Designing a minibinder against a Micromonospora flavin reductase

A phenylalanine on one of the target's helices stands out at this site, its ring offering a broad nonpolar surface to a binder. The target was a flavin reductase from an unclassified Micromonospora, possibly a single domain of it. All structures and binding effects described here were computed, not measured.

Target sequence: MWCCRACGQQWPCPTARLLLKSEYADNNVSLSLYLCGLFYEATRDLYRLNPAGAPDPADMFARFVAWGVRREPLS

Starting binder, 87 residues: MSLEVWREFFRDLRENVRESSLPRSKREAAIRIVNIIESYLEGGGSYSIVKVFEVFRKAFERILHAEEPIDERALEEILEEVKAELA

Predicted complex (target, then binder):
Amino acid sequence: MWCCRACGQQWPCPTARLLLKSEYADNNVSLSLYLCGLFYEATRDLYRLNPAGAPDPADMFARFVAWGVRREPLS
Amino acid sequence: MSLEVWREFFRDLRENVRESSLPRSKREAAIRIVNIIESYLEGGGSYSIVKVFEVFRKAFERILHAEEPIDERALEEILEEVKAELA
Repeated sequence: MWCCRACGQQWPCPTARLLLKSEYADNNVSLSLYLCGLFYEATRDLYRLNPAGAPDPADMFARFVAWGVRREPLS
Repeated sequence: MSLEVWREFFRDLRENVRESSLPRSKREAAIRIVNIIESYLEGGGSYSIVKVFEVFRKAFERILHAEEPIDERALEEILEEVKAELA
């Protein structure tokens, strides 16, 4: 669960990140909100599947959200 | 412990909001939501991080879809709902 079906890597794989950045190119704020929703879903799903080994929320946040909030500096 | 991850996220999100094309009233309202959520996370105690971020996401979406300019009363209602859901 939460793996890219096309490449088998953990979602979001590099291709998935590129596609999302392209889709939200002018709306980084909305991308961040979408990724927060997925962070919620993934954390819930993985905890339900493996409560004893539930992932660290910080690691899940870094995996799902942190890469998408950063914009390139203008200068 | 894990607060650094959320702190960096909210810092960057505030920057993105400030640089966005959103109307000024929406940018200011969004900043207030971010500040409340970050303050709640930094306040310590037990909390469900999943619940906190869902409350945050819903409130932020209400701001984004709000009629502009956002009336101060409408904003206070959203802020009170955020606080109530986190109580």

That phenylalanine was F61. The binder's first helix ran past it toward the target's V69, N28 and R71, while its third helix lay against the target's L33, F39, Y40 and P57. The starting design served as the current lead.

The first variant combined N to S at position 16, V to A at position 17 and F to Y at position 53, and was computed to be strongly unfavorable. No reliable binding pose emerged. Binder N16 had hydrogen-bonded to the target's N28 and V69 backbone, V17 had grazed target V29, and F53 had rested on target F39 and F61. Any of the mutations could have been responsible.

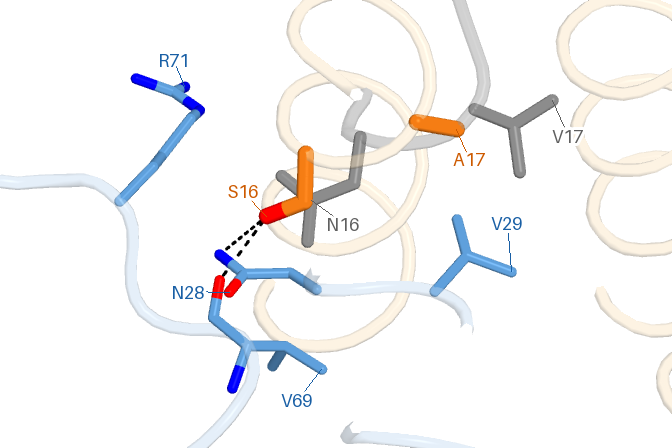
N to S at position 16 and V to A at position 17 near target N28, V29, V69 and R71, with old side chains gray, new ones orange and target residues blue. These views use one predicted model apiece and draw its polar contacts as dashes; some don't hold up in repeat predictions, and the text doesn't count them.

Together, E to M at position 15, F to I at position 56 and E to D at position 61 were computed to be neutral. Binder M15 reached target R71 and D61 brushed target L33, but I56 lost a faint touch on L33, and binder W6 left target A58 and F61. Gains and losses may have cancelled, and the current lead stayed.

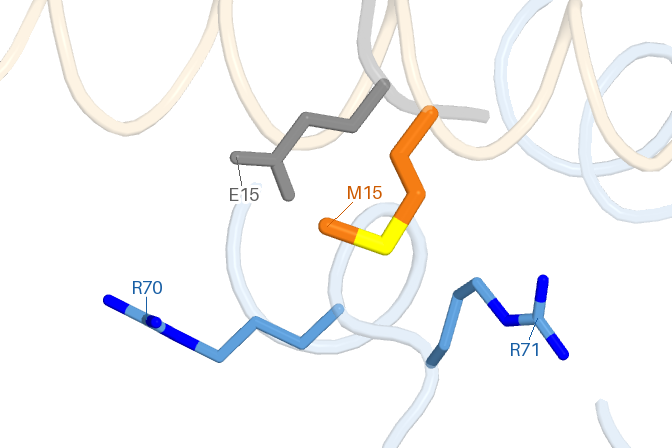
E to M at position 15, with target R70 and R71.

F to H at position 9 was computed to be unfavorable. In the first helix, phenylalanine had covered the target's F61, V65 and V69. Histidine kept F61 and met A66 but lost the valines, suggesting that a smaller, more polar ring suited this greasy patch poorly.

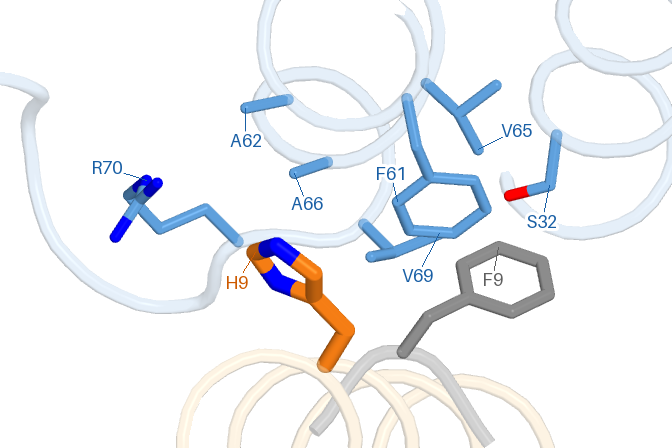
F to H at position 9, with target F61, V65, A66 and V69.

Pairing F to W at position 9 with E to N at position 54 was computed to be favorable, giving a new current lead. Tryptophan retained the phenylalanine's partners and extended to target C36 and A66, while N54 lay against target Y40 as glutamate had. The broader ring is a plausible cause, though neither mutation was tested alone.

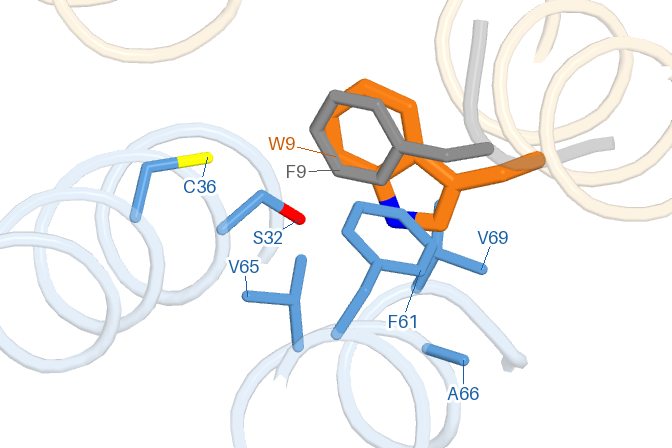
F to W at position 9, with target C36, F61, V65, A66 and V69.

The next variant carried V to E at position 5, F to M at position 53 and L to Q at position 64. It was computed to be favorable and became the current lead. Binder E5 gave up valine's contact with target F61, which binder M1 now reached. M53 preserved the packing against target F39 and F61. Q64 stayed on target L33 and added a hydrogen bond to target S30, as glutamine's carbon stem and polar tip allow. The credit belongs to the set.

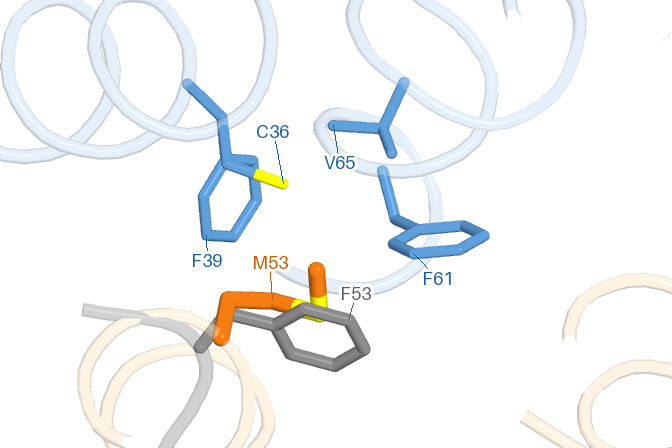
F to M at position 53, with target C36, F39, F61 and V65.

For V to L at position 17, the computed effect was unfavorable. Both side chains sat against target V29, so the contacts do not explain the loss.

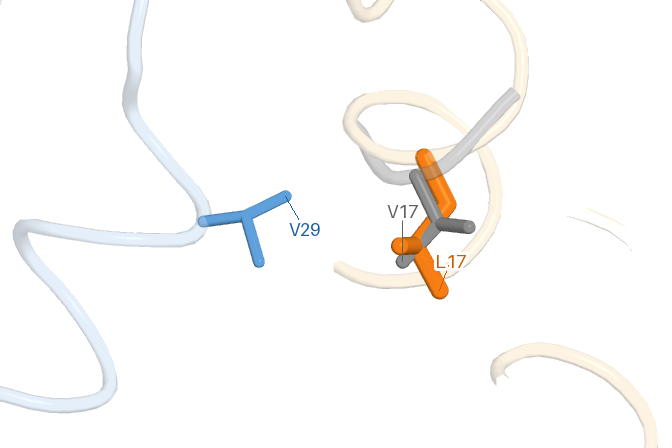
V to L at position 17, with target V29.

A variant with E to D at position 15, F to M at position 56 and R to A at position 57 was computed to be unfavorable. Position 15 still only skimmed target R71. In the current lead's third helix, F56 lay on target L33 and C36, and R57 on C36 and G37. M56 made no lasting contact and A57 scarcely reached the target, so thinner coverage of this helix probably mattered.

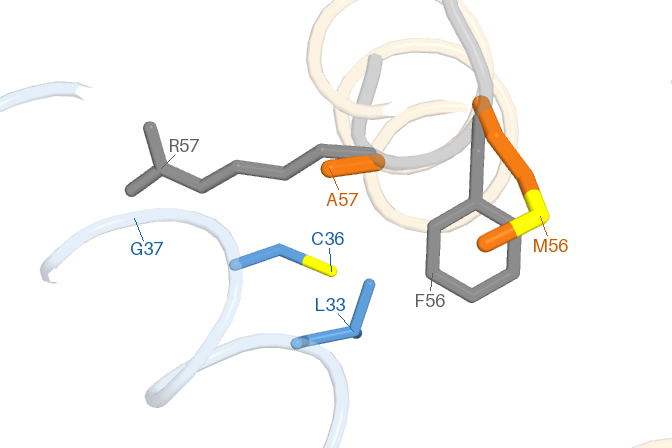
R to A at position 57 and F to M at position 56, with target L33, C36 and G37.

M to V at position 1, together with W to V at position 9, was computed to be unfavorable. Binder V1 kept methionine's contacts with target A58 and F61. V9 still touched target F61 and V69 but lost V65, and binder L13 slipped off V69. Removing the large ring seems the likelier cause.

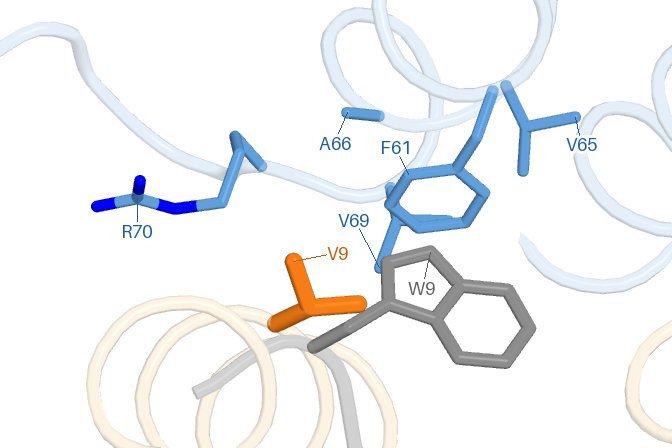
W to V at position 9, with target F61, V65, A66 and V69.

Combining V to G at position 17, F to W at position 56 and R to A at position 57 was computed to be highly unfavorable, and the binder had no dependable pose. The original residues had touched target V29, L33, C36 and G37. Glycine can weaken a helix, tryptophan might crowd the interface and alanine has little reach, but these possibilities could not be separated.

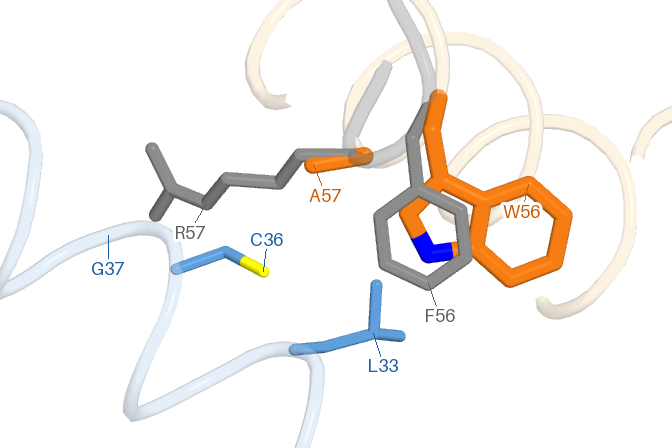
R to A at position 57 and F to W at position 56, laid onto the earlier design's pose, with target L33, C36 and G37.

On its own, N to S at position 16 was computed to be strongly unfavorable. Asparagine had hydrogen-bonded to the target's N28, R71 and V69 backbone, using an amide that both donates and accepts. The shorter serine lost these bonds and merely brushed the surface. This mutation may also account for much of the first variant's result.

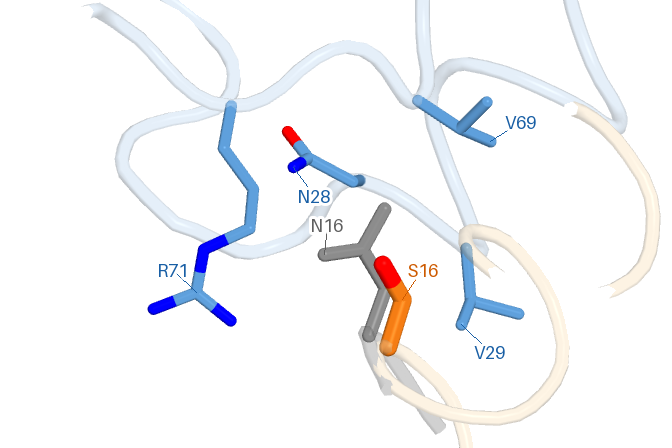
N to S at position 16, with target N28, V29, V69 and R71.

W to S at position 9 was computed to be unfavorable. Serine retained target F61 but lost V65 and V69, and new contacts from binder D12 and E15 to target R71 did not compensate. Like the histidine and valine variants, this pointed to a need for a large nonpolar surface.

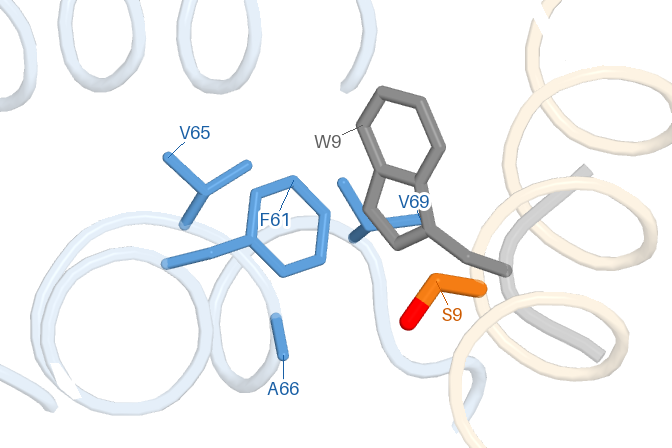
W to S at position 9, with target F61, V65, A66 and V69.

With M to I at position 53, the computed effect was neutral, and methionine was retained. Isoleucine held the same contacts with target F39 and F61 and added C36. Either medium-sized hydrophobic side chain apparently fitted.

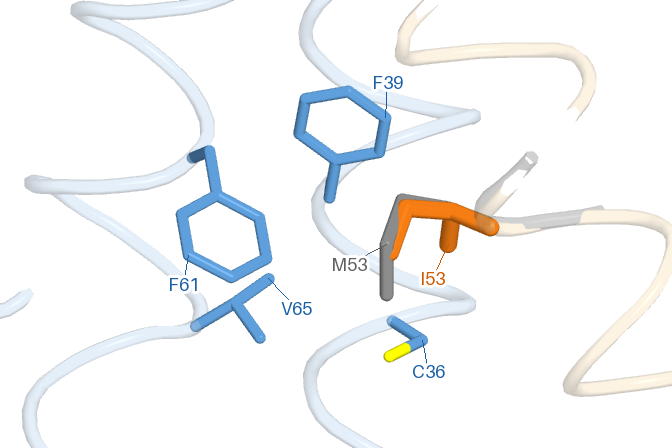
M to I at position 53, with target C36, F39, F61 and V65.

I to T at position 49 was computed to be unfavorable. In the third helix, isoleucine had rested on target P57 and A58, whereas threonine touched P57 and F61. Placing a smaller, hydroxyl-bearing side chain among nonpolar neighbors may explain the cost.

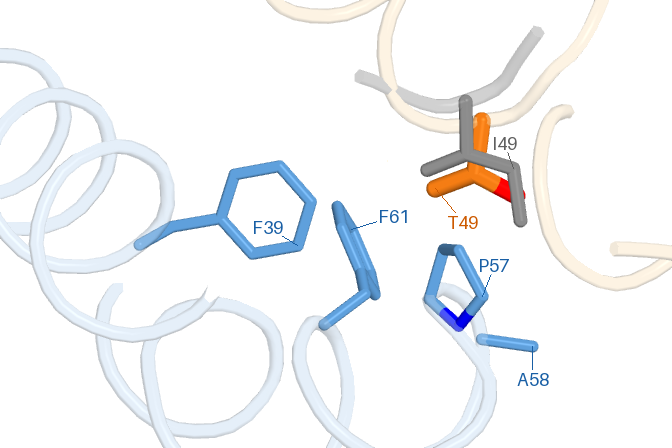
I to T at position 49, with target P57, A58 and F61.

For M to W at position 53, the outcome was computed to be very unfavorable. Tryptophan kept target F61 but lost F39. Since phenylalanine, methionine and isoleucine had each reached both, the rigid double ring was probably too bulky to settle there.

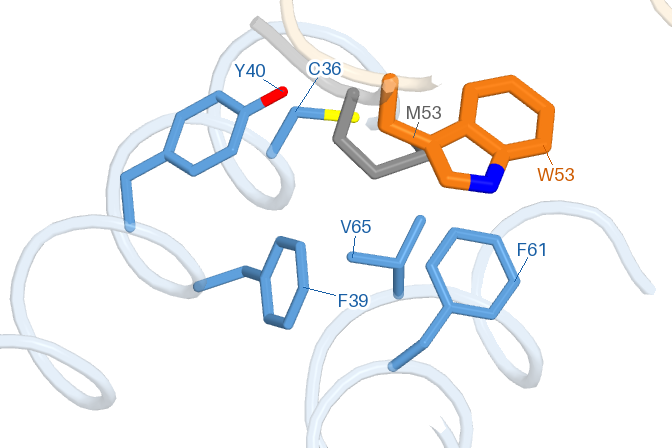
M to W at position 53, with target F39, Y40 and F61.

E to R at position 15 was computed to be favorable, and this variant took over as the current lead. Glutamate had only grazed target R71. Arginine lay against it and hydrogen-bonded to the target's V69 backbone. The added bond and packing apparently outweighed the repulsion between nearby positive charges, which charge alone would not have suggested.

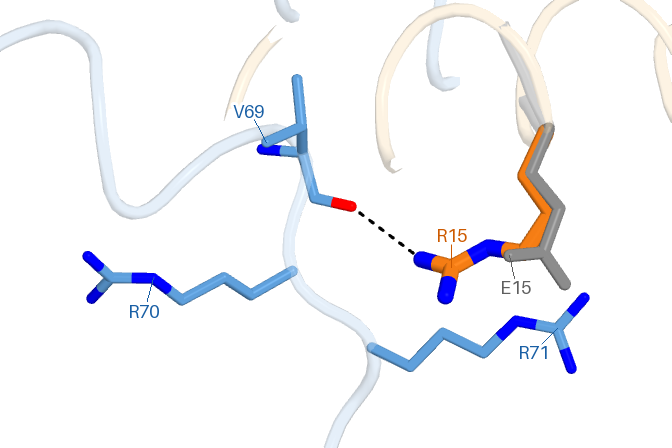
E to R at position 15, with target V69, R70 and R71.

L to F at position 13, along with Y to S at position 47, was computed to be strongly unfavorable. Leucine had touched target V69, but phenylalanine met target V29 and S32 instead, and binder R15 lost its backbone bond and its contact with R71. Loop position 47 had no stable target contact in either form. The ring may have disturbed the first helix's seating, although an effect of the loop mutation on the fold remains possible.

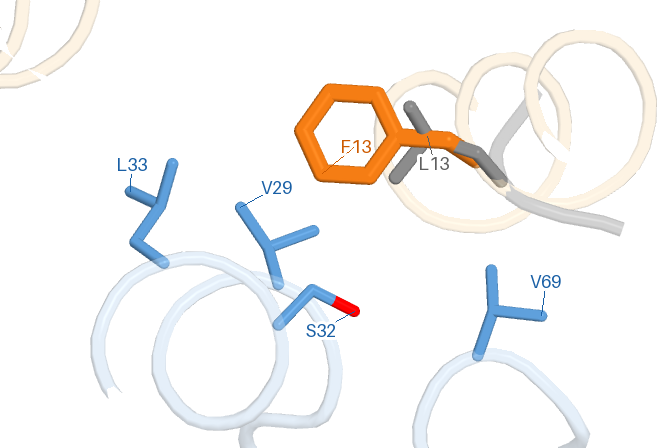
L to F at position 13, with target V29, S32, L33 and V69.

The best design overall was therefore the variant that introduced R15, which also carried E5, W9, M53, N54 and Q64. It was computed to be far more favorable than the start, with a confidently predicted interface that included a salt bridge from binder E19 to target R71.

Final binder sequence: MSLEEWREWFRDLRRNVRESSLPRSKREAAIRIVNIIESYLEGGGSYSIVKVMNVFRKAFERIQHAEEPIDERALEEILEEVKAELA

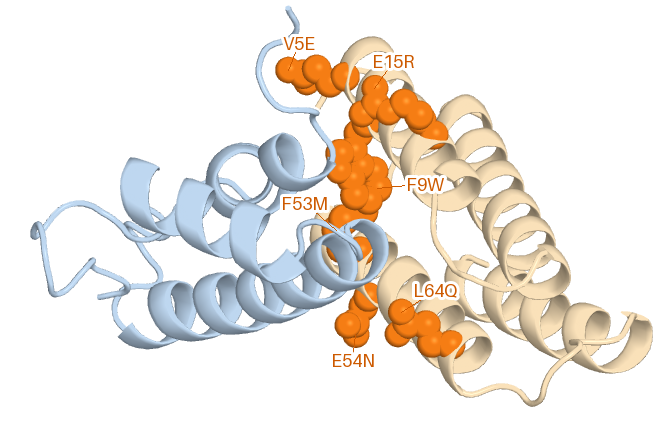
The final complex, with the target pale blue, the binder pale orange and side chains that differ from the start as orange spheres.

The predictions favor a binder that covers the target's nonpolar patch around F61 and makes hydrogen bonds at its edge. On the first helix, they favor a large aromatic residue at position 9 over target F61, V65 and V69, asparagine at 16 for target N28 and the V69 backbone, and arginine at 15 for that same backbone. On the third helix, they favor isoleucine at 49 against target P57 and methionine or isoleucine at 53 against target F39 and F61. Evidence from combined mutations also supports keeping binder L13, F56 and R57, with Q64 bonding to target S30. The choices predicted to weaken binding, and so to avoid, were small or polar residues at 9, serine at 16, leucine at 17, threonine at 49 and tryptophan at 53.